The target was a bacterial thioredoxin family protein.

Target sequence: MTKFVKVFGPGCLKCETLYENVKKAAEELGIETFIEKVQDIKQMALFGVFKTPGLWIDGQVVSQGEVLSVEEIKKLLSK

Starting minibinder sequence: GPKVFTKRDIRVMRILERIIRDWRRGGDPEEAIRRVLRVIRENDFDDLRHAIEHYFEKALKEGDLARMRKLLDDFAAFLAEALRRAEAQLAQ

Predicted complex (target, then binder):
């Protein structure tokens, strides 16, 4: 099963950390993920992300303004 | 969904909207960007600040007026959507 993930933010350290944590969570779960970085502030607003970094999984913004841990992301990806 | 915006966030966004409005009346885009950055920094608007500082400071360093104008227009769209959502939250 493939999960579709968006990481919102301009590519700062927090945003890159969140991106790497998503990659590691997917690898540890053994699931295929497609991860998109979304850096355009108009797109952030349209998806309802007003604090970065933002995390979107399969149609839903699941967090914004925090860097989730690998374990927190594994729980979100397993749903 | 959960509330994203505080009353403070709304006040700051309204100040930022006025800066954009002043710029559109014939203002200098570099001055508008510097005013936006000052407001964001002085008002603890930290979560949004990070995205805005990345792009706006780069445009200032490069002296690219066209990019500054595009960023200000994009930021105006951002503020409009954010305020619309904040108003919807207040109406609940």

All structures and binding effects described here, however plausible, were computed and not measured.

## Mutant 1

In helix 3 of the binder, histidine 50, which lay against target Cys12, was mutated to aspartate. Predicted affinity was higher, and the mutant replaced the starting design as the incumbent. Asp50 formed a hydrogen bond with target Thr52, while binder Asp46 gained a salt bridge to target Lys51. These polar contacts may have outweighed those lost elsewhere.

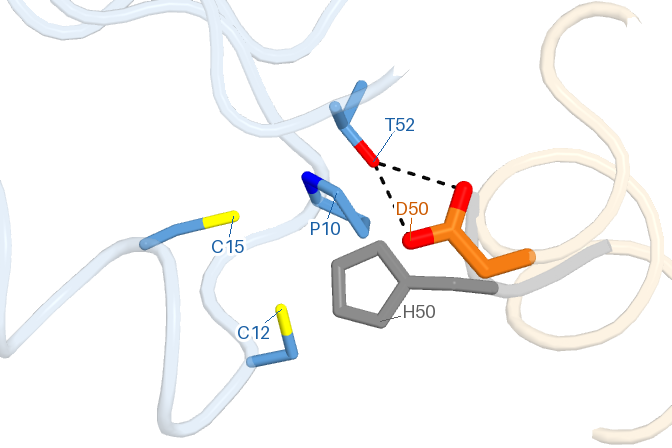
Histidine 50 (gray) to aspartate (orange), with target Pro10, Cys12, Cys15 and Thr52 in blue. Only one of the repeated predictions is pictured each time, with dashes for its possible hydrogen bonds; the discussion ignores those that don't recur across predictions.

## Mutant 2

Leucine 48 to glutamine altered a binder loop residue that touched target Ile41, Met44, Phe50 and Lys51. The mutant came out behind in the prediction. Gln48 kept most of these contacts and added a hydrogen bond to the backbone of target Val49, which probably did not repay the cost of placing an amide among nonpolar side chains.

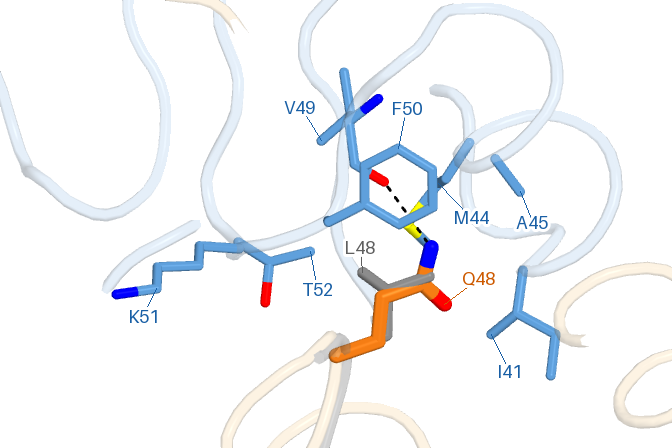
Leucine 48 to glutamine, with target Ile41, Met44, Val49 and Phe50.

## Mutant 3

Phenylalanine 78 to tyrosine added a hydroxyl to a ring in binder helix 4 that rested on target Ala45 and Phe50. Predicted affinity was lower. Tyr78 had the same partners, and binder Leu48 lost contact with target Ile41, suggesting that the hydroxyl fitted this hydrophobic patch poorly.

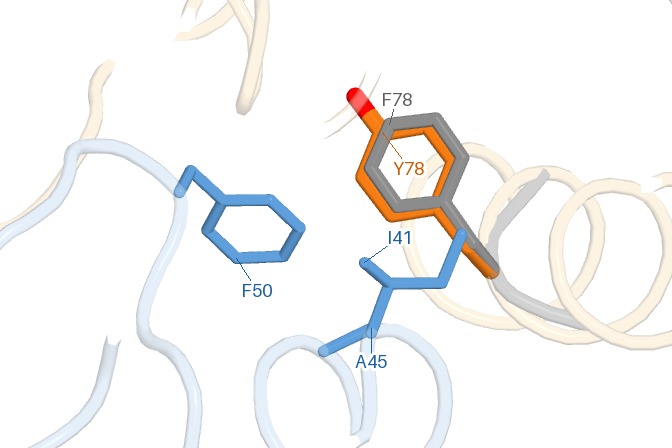
Phenylalanine 78 to tyrosine, with target Ile41, Ala45 and Phe50.

## Mutant 4

Binder arginine 85, in helix 4, was mutated to tyrosine. The arginine had touched target Phe50 and donated hydrogen bonds to the target backbone at Ala45 and Leu46. Predicted affinity was about the same, so the incumbent stayed. Tyr85 kept only the Phe50 contact, but the binder shifted, and new interactions, including a salt bridge from its Asp50 to target Lys14, may have compensated.

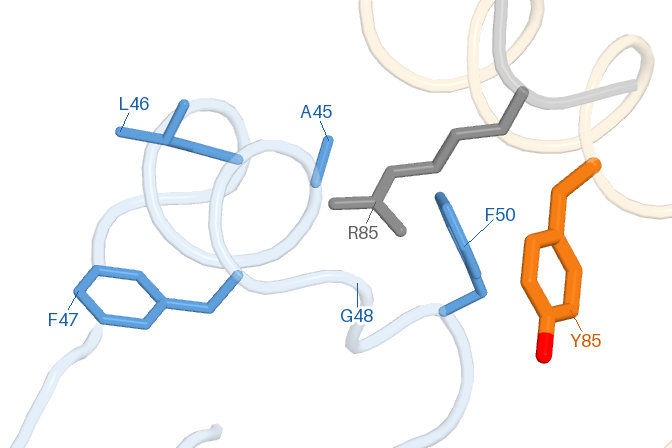
Arginine 85 to tyrosine, with target Ala45, Leu46 and Phe50.

## Mutant 5

Arginine 85 to proline replaced the same link to target Ala45, Leu46 and Phe50. The prediction placed this mutant behind the incumbent. Pro85 made no lasting contact with the target, and proline, which lacks a backbone amide hydrogen, may also have disturbed the helix.

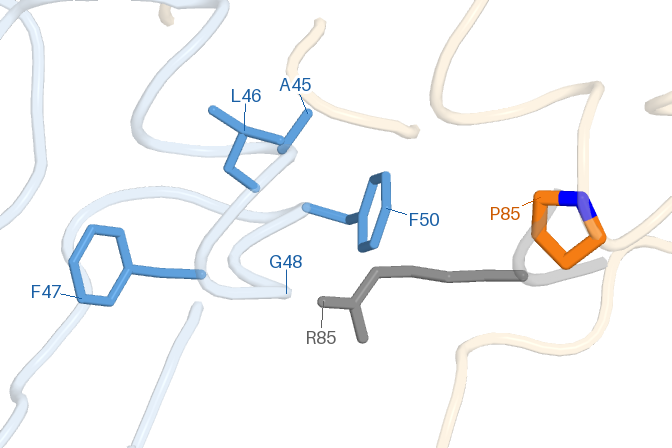
Arginine 85 to proline, with target Ala45, Leu46 and Phe50.

## Mutant 6

Isoleucine 52 to methionine, in binder helix 3, was combined with alanine 82 to serine, in helix 4. Ile52 had only grazed target Ile41, whereas Ala82 had sat against target Phe50. The pair had lower predicted affinity. Met52 reached Ile41, but binder Leu48 and Phe75 lost contact with it, and Ser82 hardly met Phe50. Either crowding by methionine or the polarity of serine could have been responsible.

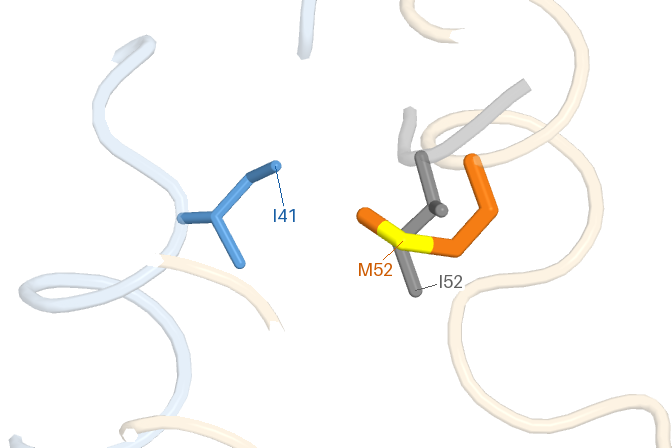
Isoleucine 52 to methionine, with target Ile41.

## Mutant 7

Aspartate 47 to valine changed a binder loop residue lying against target Phe50. Predicted affinity was much higher, and the mutant became the incumbent. Val47 touched the same ring, while binder Asp46 lost its salt bridge to target Lys51. The gain probably came from giving Phe50 a nonpolar neighbour in place of a carboxylate, which is costly to shield from water.

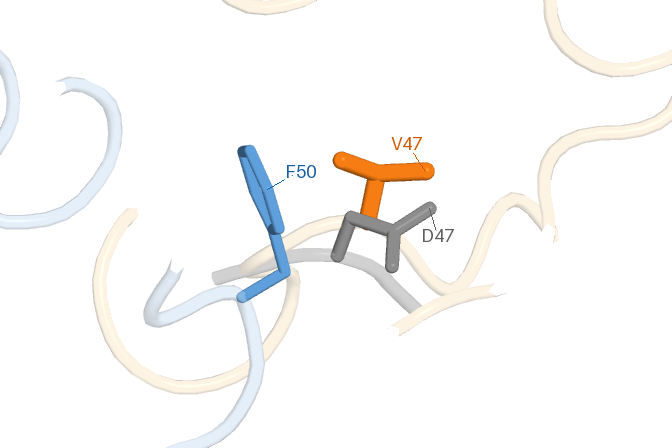
Aspartate 47 to valine, with target Phe50.

## Mutant 8

Near the binder's N-terminus, phenylalanine 5, another loop residue in contact with target Phe50, was mutated to tyrosine. This mutant fell far behind in the prediction. Tyr5 scarcely reached Phe50, and binder Phe75 and Phe78 lost contact with target Ile41 and Ala45, respectively. The hydroxyl appeared to unsettle the wider hydrophobic cluster.

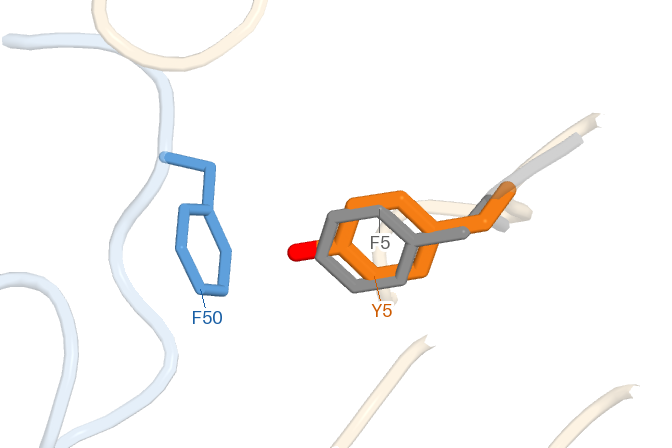
Phenylalanine 5 to tyrosine, with target Phe50.

## Mutant 9

Leucine 48 to isoleucine was paired with alanine 82 to methionine. Both original binder residues touched target Phe50, and Leu48 also met Ile41 and Met44. Predicted affinity was lower. Ile48 no longer reached Met44, while Met82 extended to target Ala45 and binder Phe78 parted from Phe50. Altered branching or added bulk may have spoiled the fit, but the two effects were not separated.

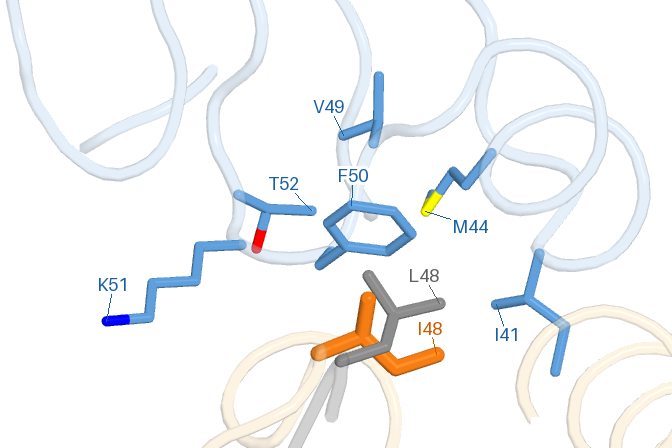
Leucine 48 to isoleucine, with target Ile41, Met44 and Phe50.

## Mutant 10

Alanine 82 to tryptophan put a large ring where a binder methyl group had met target Phe50. The result was a much lower predicted affinity. Trp82 touched both Ala45 and Phe50 of the target, but binder Phe5 lost Phe50 and binder Leu48 lost target Ile41. The indole probably displaced well-fitted neighbours.

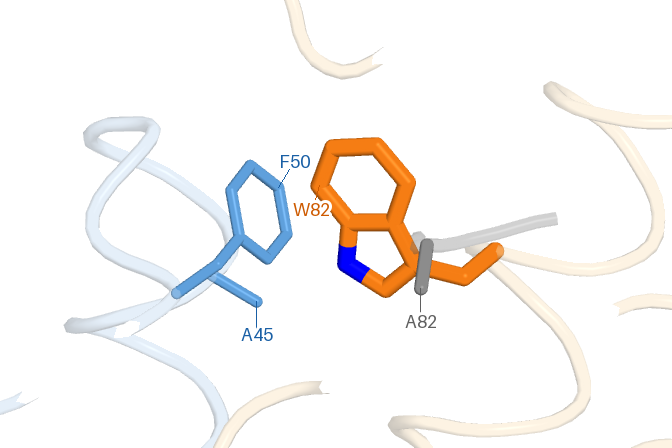
Alanine 82 to tryptophan, with target Ala45 and Phe50.

## Mutant 11

Phenylalanine 75 to valine shortened a side chain in binder helix 4 that rested on target Ile41. The mutant came out behind in the prediction. Val75 only brushed Ile41, and binder Leu48 also lost that contact, so valine was probably too short to complete the packing there.

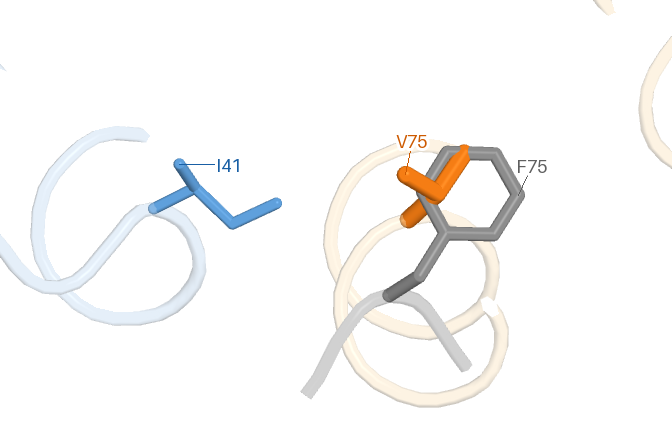
Phenylalanine 75 to valine, with target Ile41.

## Mutant 12

Phenylalanine 78 to tyrosine was made again, now in the binder carrying Val47, where Phe78 touched target Ile41, Ala45 and Phe50. Predicted affinity was much lower. Tyr78 formed a hydrogen bond to the Phe50 backbone, but both it and binder Phe75 lost Ile41. The new bond was apparently a poor exchange for that nonpolar contact.

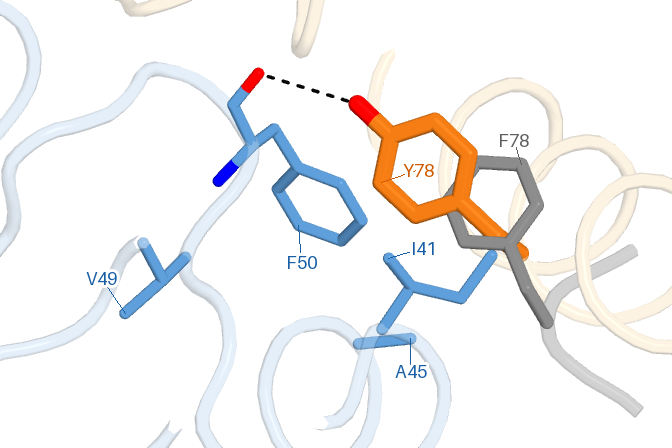
Phenylalanine 78 to tyrosine, with target Ile41, Ala45, Val49 and Phe50.

## Mutant 13

Phenylalanine 75 to tyrosine added a hydroxyl to another binder ring bordering target Ile41. This mutant came out ahead in the prediction and became the incumbent. Tyr75 stayed on Ile41, binder Ile52 joined it, and binder Asp74 gained a salt bridge to target Lys42, although Asp50 lost its bond to target Thr52. The hydroxyl made no hydrogen bond to the target, so its benefit may have been indirect.

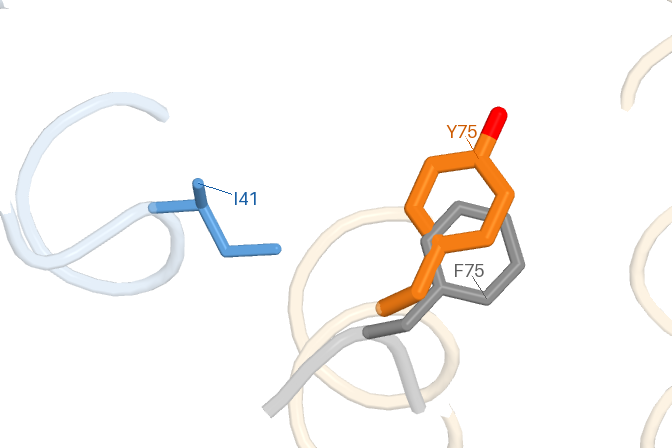
Phenylalanine 75 to tyrosine, with target Ile41.

## Mutant 14

Lysine 3 to glutamine, in the binder's N-terminal loop, accompanied tyrosine 75 to glutamine. The old residues had touched target Phe50 and Ile41, respectively. Predicted affinity was far lower. Gln3 retained Phe50, but Gln75 made little contact with Ile41, which binder Leu48 and Ile52 also lost. This pointed to the missing ring at position 75, although neither mutation was tested alone.

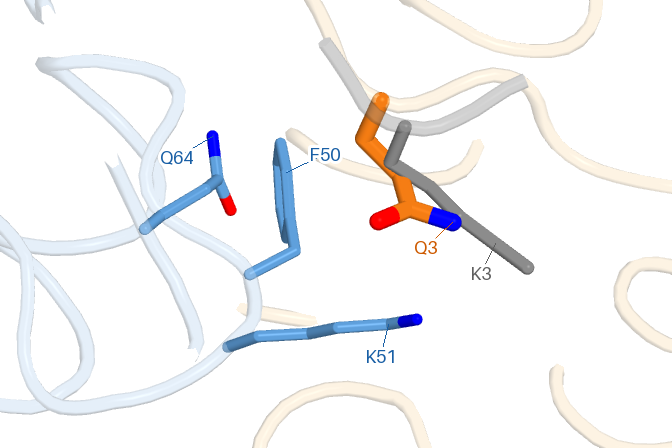
Lysine 3 to glutamine, with target Phe50, Lys51 and Gln64.

## Mutant 15

Leucine 48 to alanine trimmed the binder side chain that spanned target Ile41, Met44 and Phe50. The prediction put the mutant behind the incumbent. Ala48 still touched Phe50 and kept the hydrogen bond between their backbones, but reached neither Ile41 nor Met44. Those side-chain contacts probably accounted for leucine's advantage.

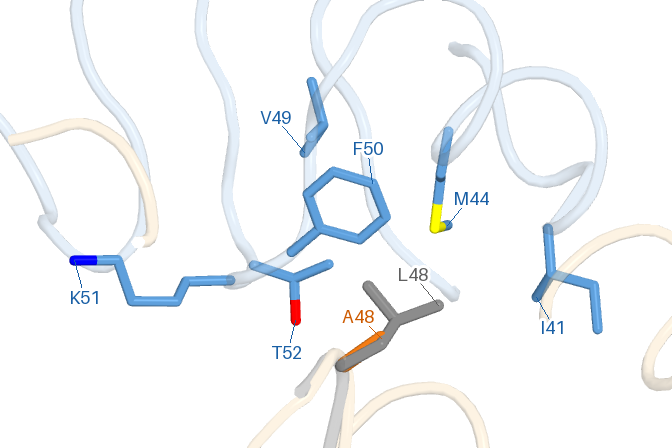
Leucine 48 to alanine, with target Ile41, Met44 and Phe50.

## Mutant 16

Lysine 3 to tyrosine was combined with alanine 77 to isoleucine, in binder helix 4. Lys3 had lain against target Phe50, and Ala77 against target Lys42. Predicted affinity was higher, and both mutations were carried forward. Tyr3 contacted target Lys51 as well as Phe50, Ile77 stayed on Lys42, and the backbone of binder Gly1 gained a hydrogen bond to target Gln64. Either new side chain may have helped by covering the hydrocarbon portion of a target lysine.

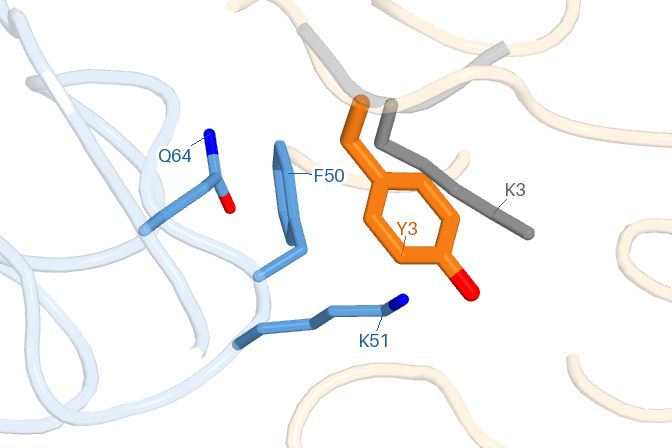
Lysine 3 to tyrosine, with target Phe50, Lys51 and Gln64.

## Mutant 17

Aspartate 74, in binder helix 4, was mutated to phenylalanine. It had touched target Ile41 and formed a salt bridge with Lys42, while lying near the like charge of target Asp40. The mutant came out far behind in the prediction. Phe74 still touched Ile41 and Lys42, suggesting that losing the salt bridge cost more than was gained by relieving the repulsion.

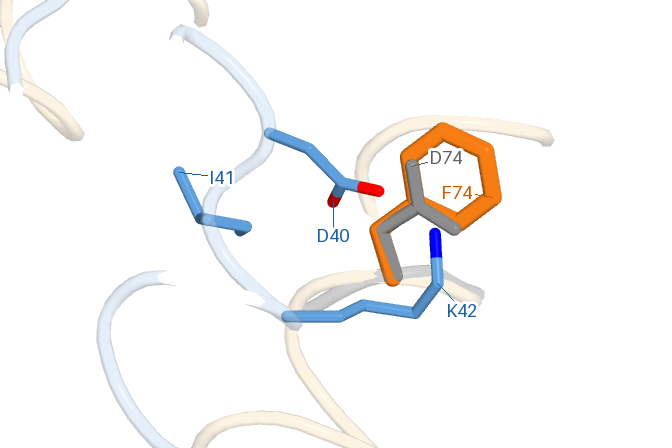
Aspartate 74 to phenylalanine, with target Asp40, Ile41 and Lys42.

## Mutant 18

Arginine 85 to asparagine shortened the binder side chain that touched target Phe50 and bonded to the backbone of Ala45 and Leu46. Predicted affinity was essentially unchanged, and the incumbent was retained. Asn85 kept the Phe50 contact without either hydrogen bond, implying that those bonds contributed little.

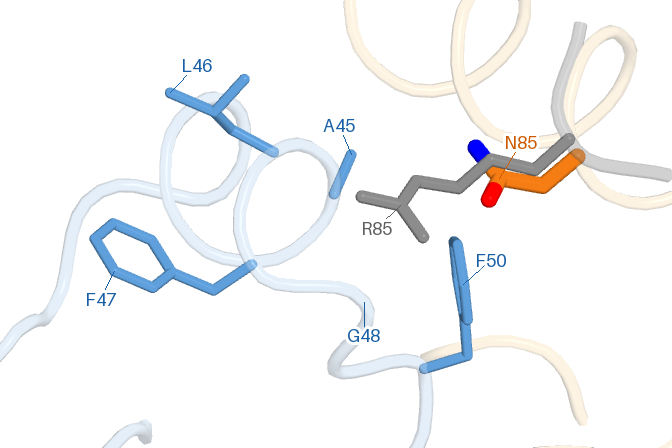
Arginine 85 to asparagine, with target Ala45, Leu46 and Phe50.

## Mutant 19

Alanine 51 to leucine, in binder helix 3, was paired with phenylalanine 78 to tryptophan. Ala51 had touched target Pro10, and Phe78 had covered target Ile41, Ala45 and Phe50. Predicted affinity was much lower. Both larger residues contacted more of the target, including Met44, and Trp78 bonded to the backbone of target Val49. However, binder Leu48 lost Ile41 and Met44, suggesting that one or both mutations overfilled the site.

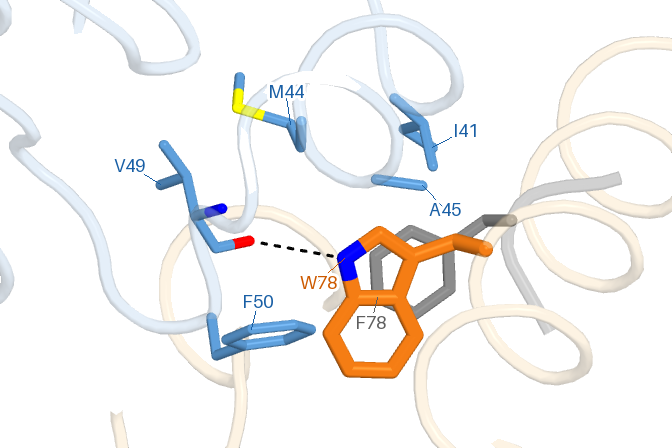
Phenylalanine 78 to tryptophan, with target Ile41, Met44, Ala45, Val49 and Phe50.

## Final design and target preferences

Mutant 16 was the best design overall, with a predicted affinity far higher than that of the start and a confidently modelled interface. It carried lysine 3 to tyrosine, aspartate 47 to valine, histidine 50 to aspartate, phenylalanine 75 to tyrosine and alanine 77 to isoleucine.

Final sequence: GPYVFTKRDIRVMRILERIIRDWRRGGDPEEAIRRVLRVIRENDFDVLRDAIEHYFEKALKEGDLARMRKLLDDYAIFLAEALRRAEAQLAQ

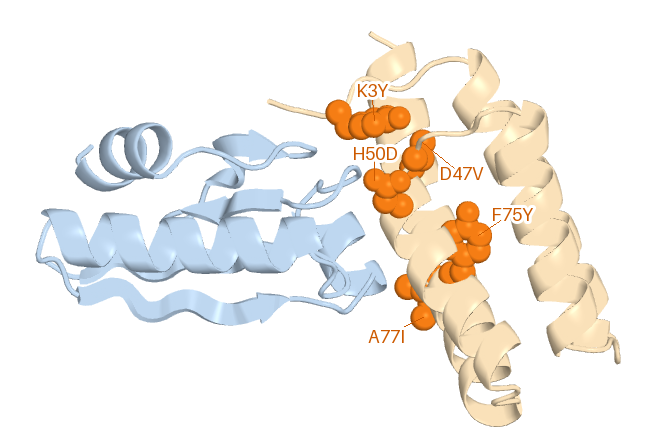
The final complex, with the target in pale blue, the binder in pale orange and side chains differing from the start as orange spheres.

The predictions favored a closely fitted nonpolar surface around target Phe50 and Ile41. Phe50 was best served by binder Phe5, Val47 and a small Ala82, and Ile41 by an aromatic ring at binder position 75, preferably tyrosine. Binder Leu48 and Phe78 bridged these two target residues, and every mutant replacing either had lower predicted affinity. Around this core, the predictions favored aspartate at binder position 74, opposite target Lys42, aspartate over histidine at 50, and Tyr3 with Ile77 as a pair. Position 85 accepted each tested residue that still reached Phe50, but not proline.

The binder changes to avoid, on these predictions, were a carboxylate at 47, hydroxyls on the rings at 5 and 78, smaller side chains or glutamine at 48 and 75, and bulk at 82. Additional contacts or hydrogen bonds brought no predicted benefit when they came at the expense of the packing around target Ile41 and Phe50.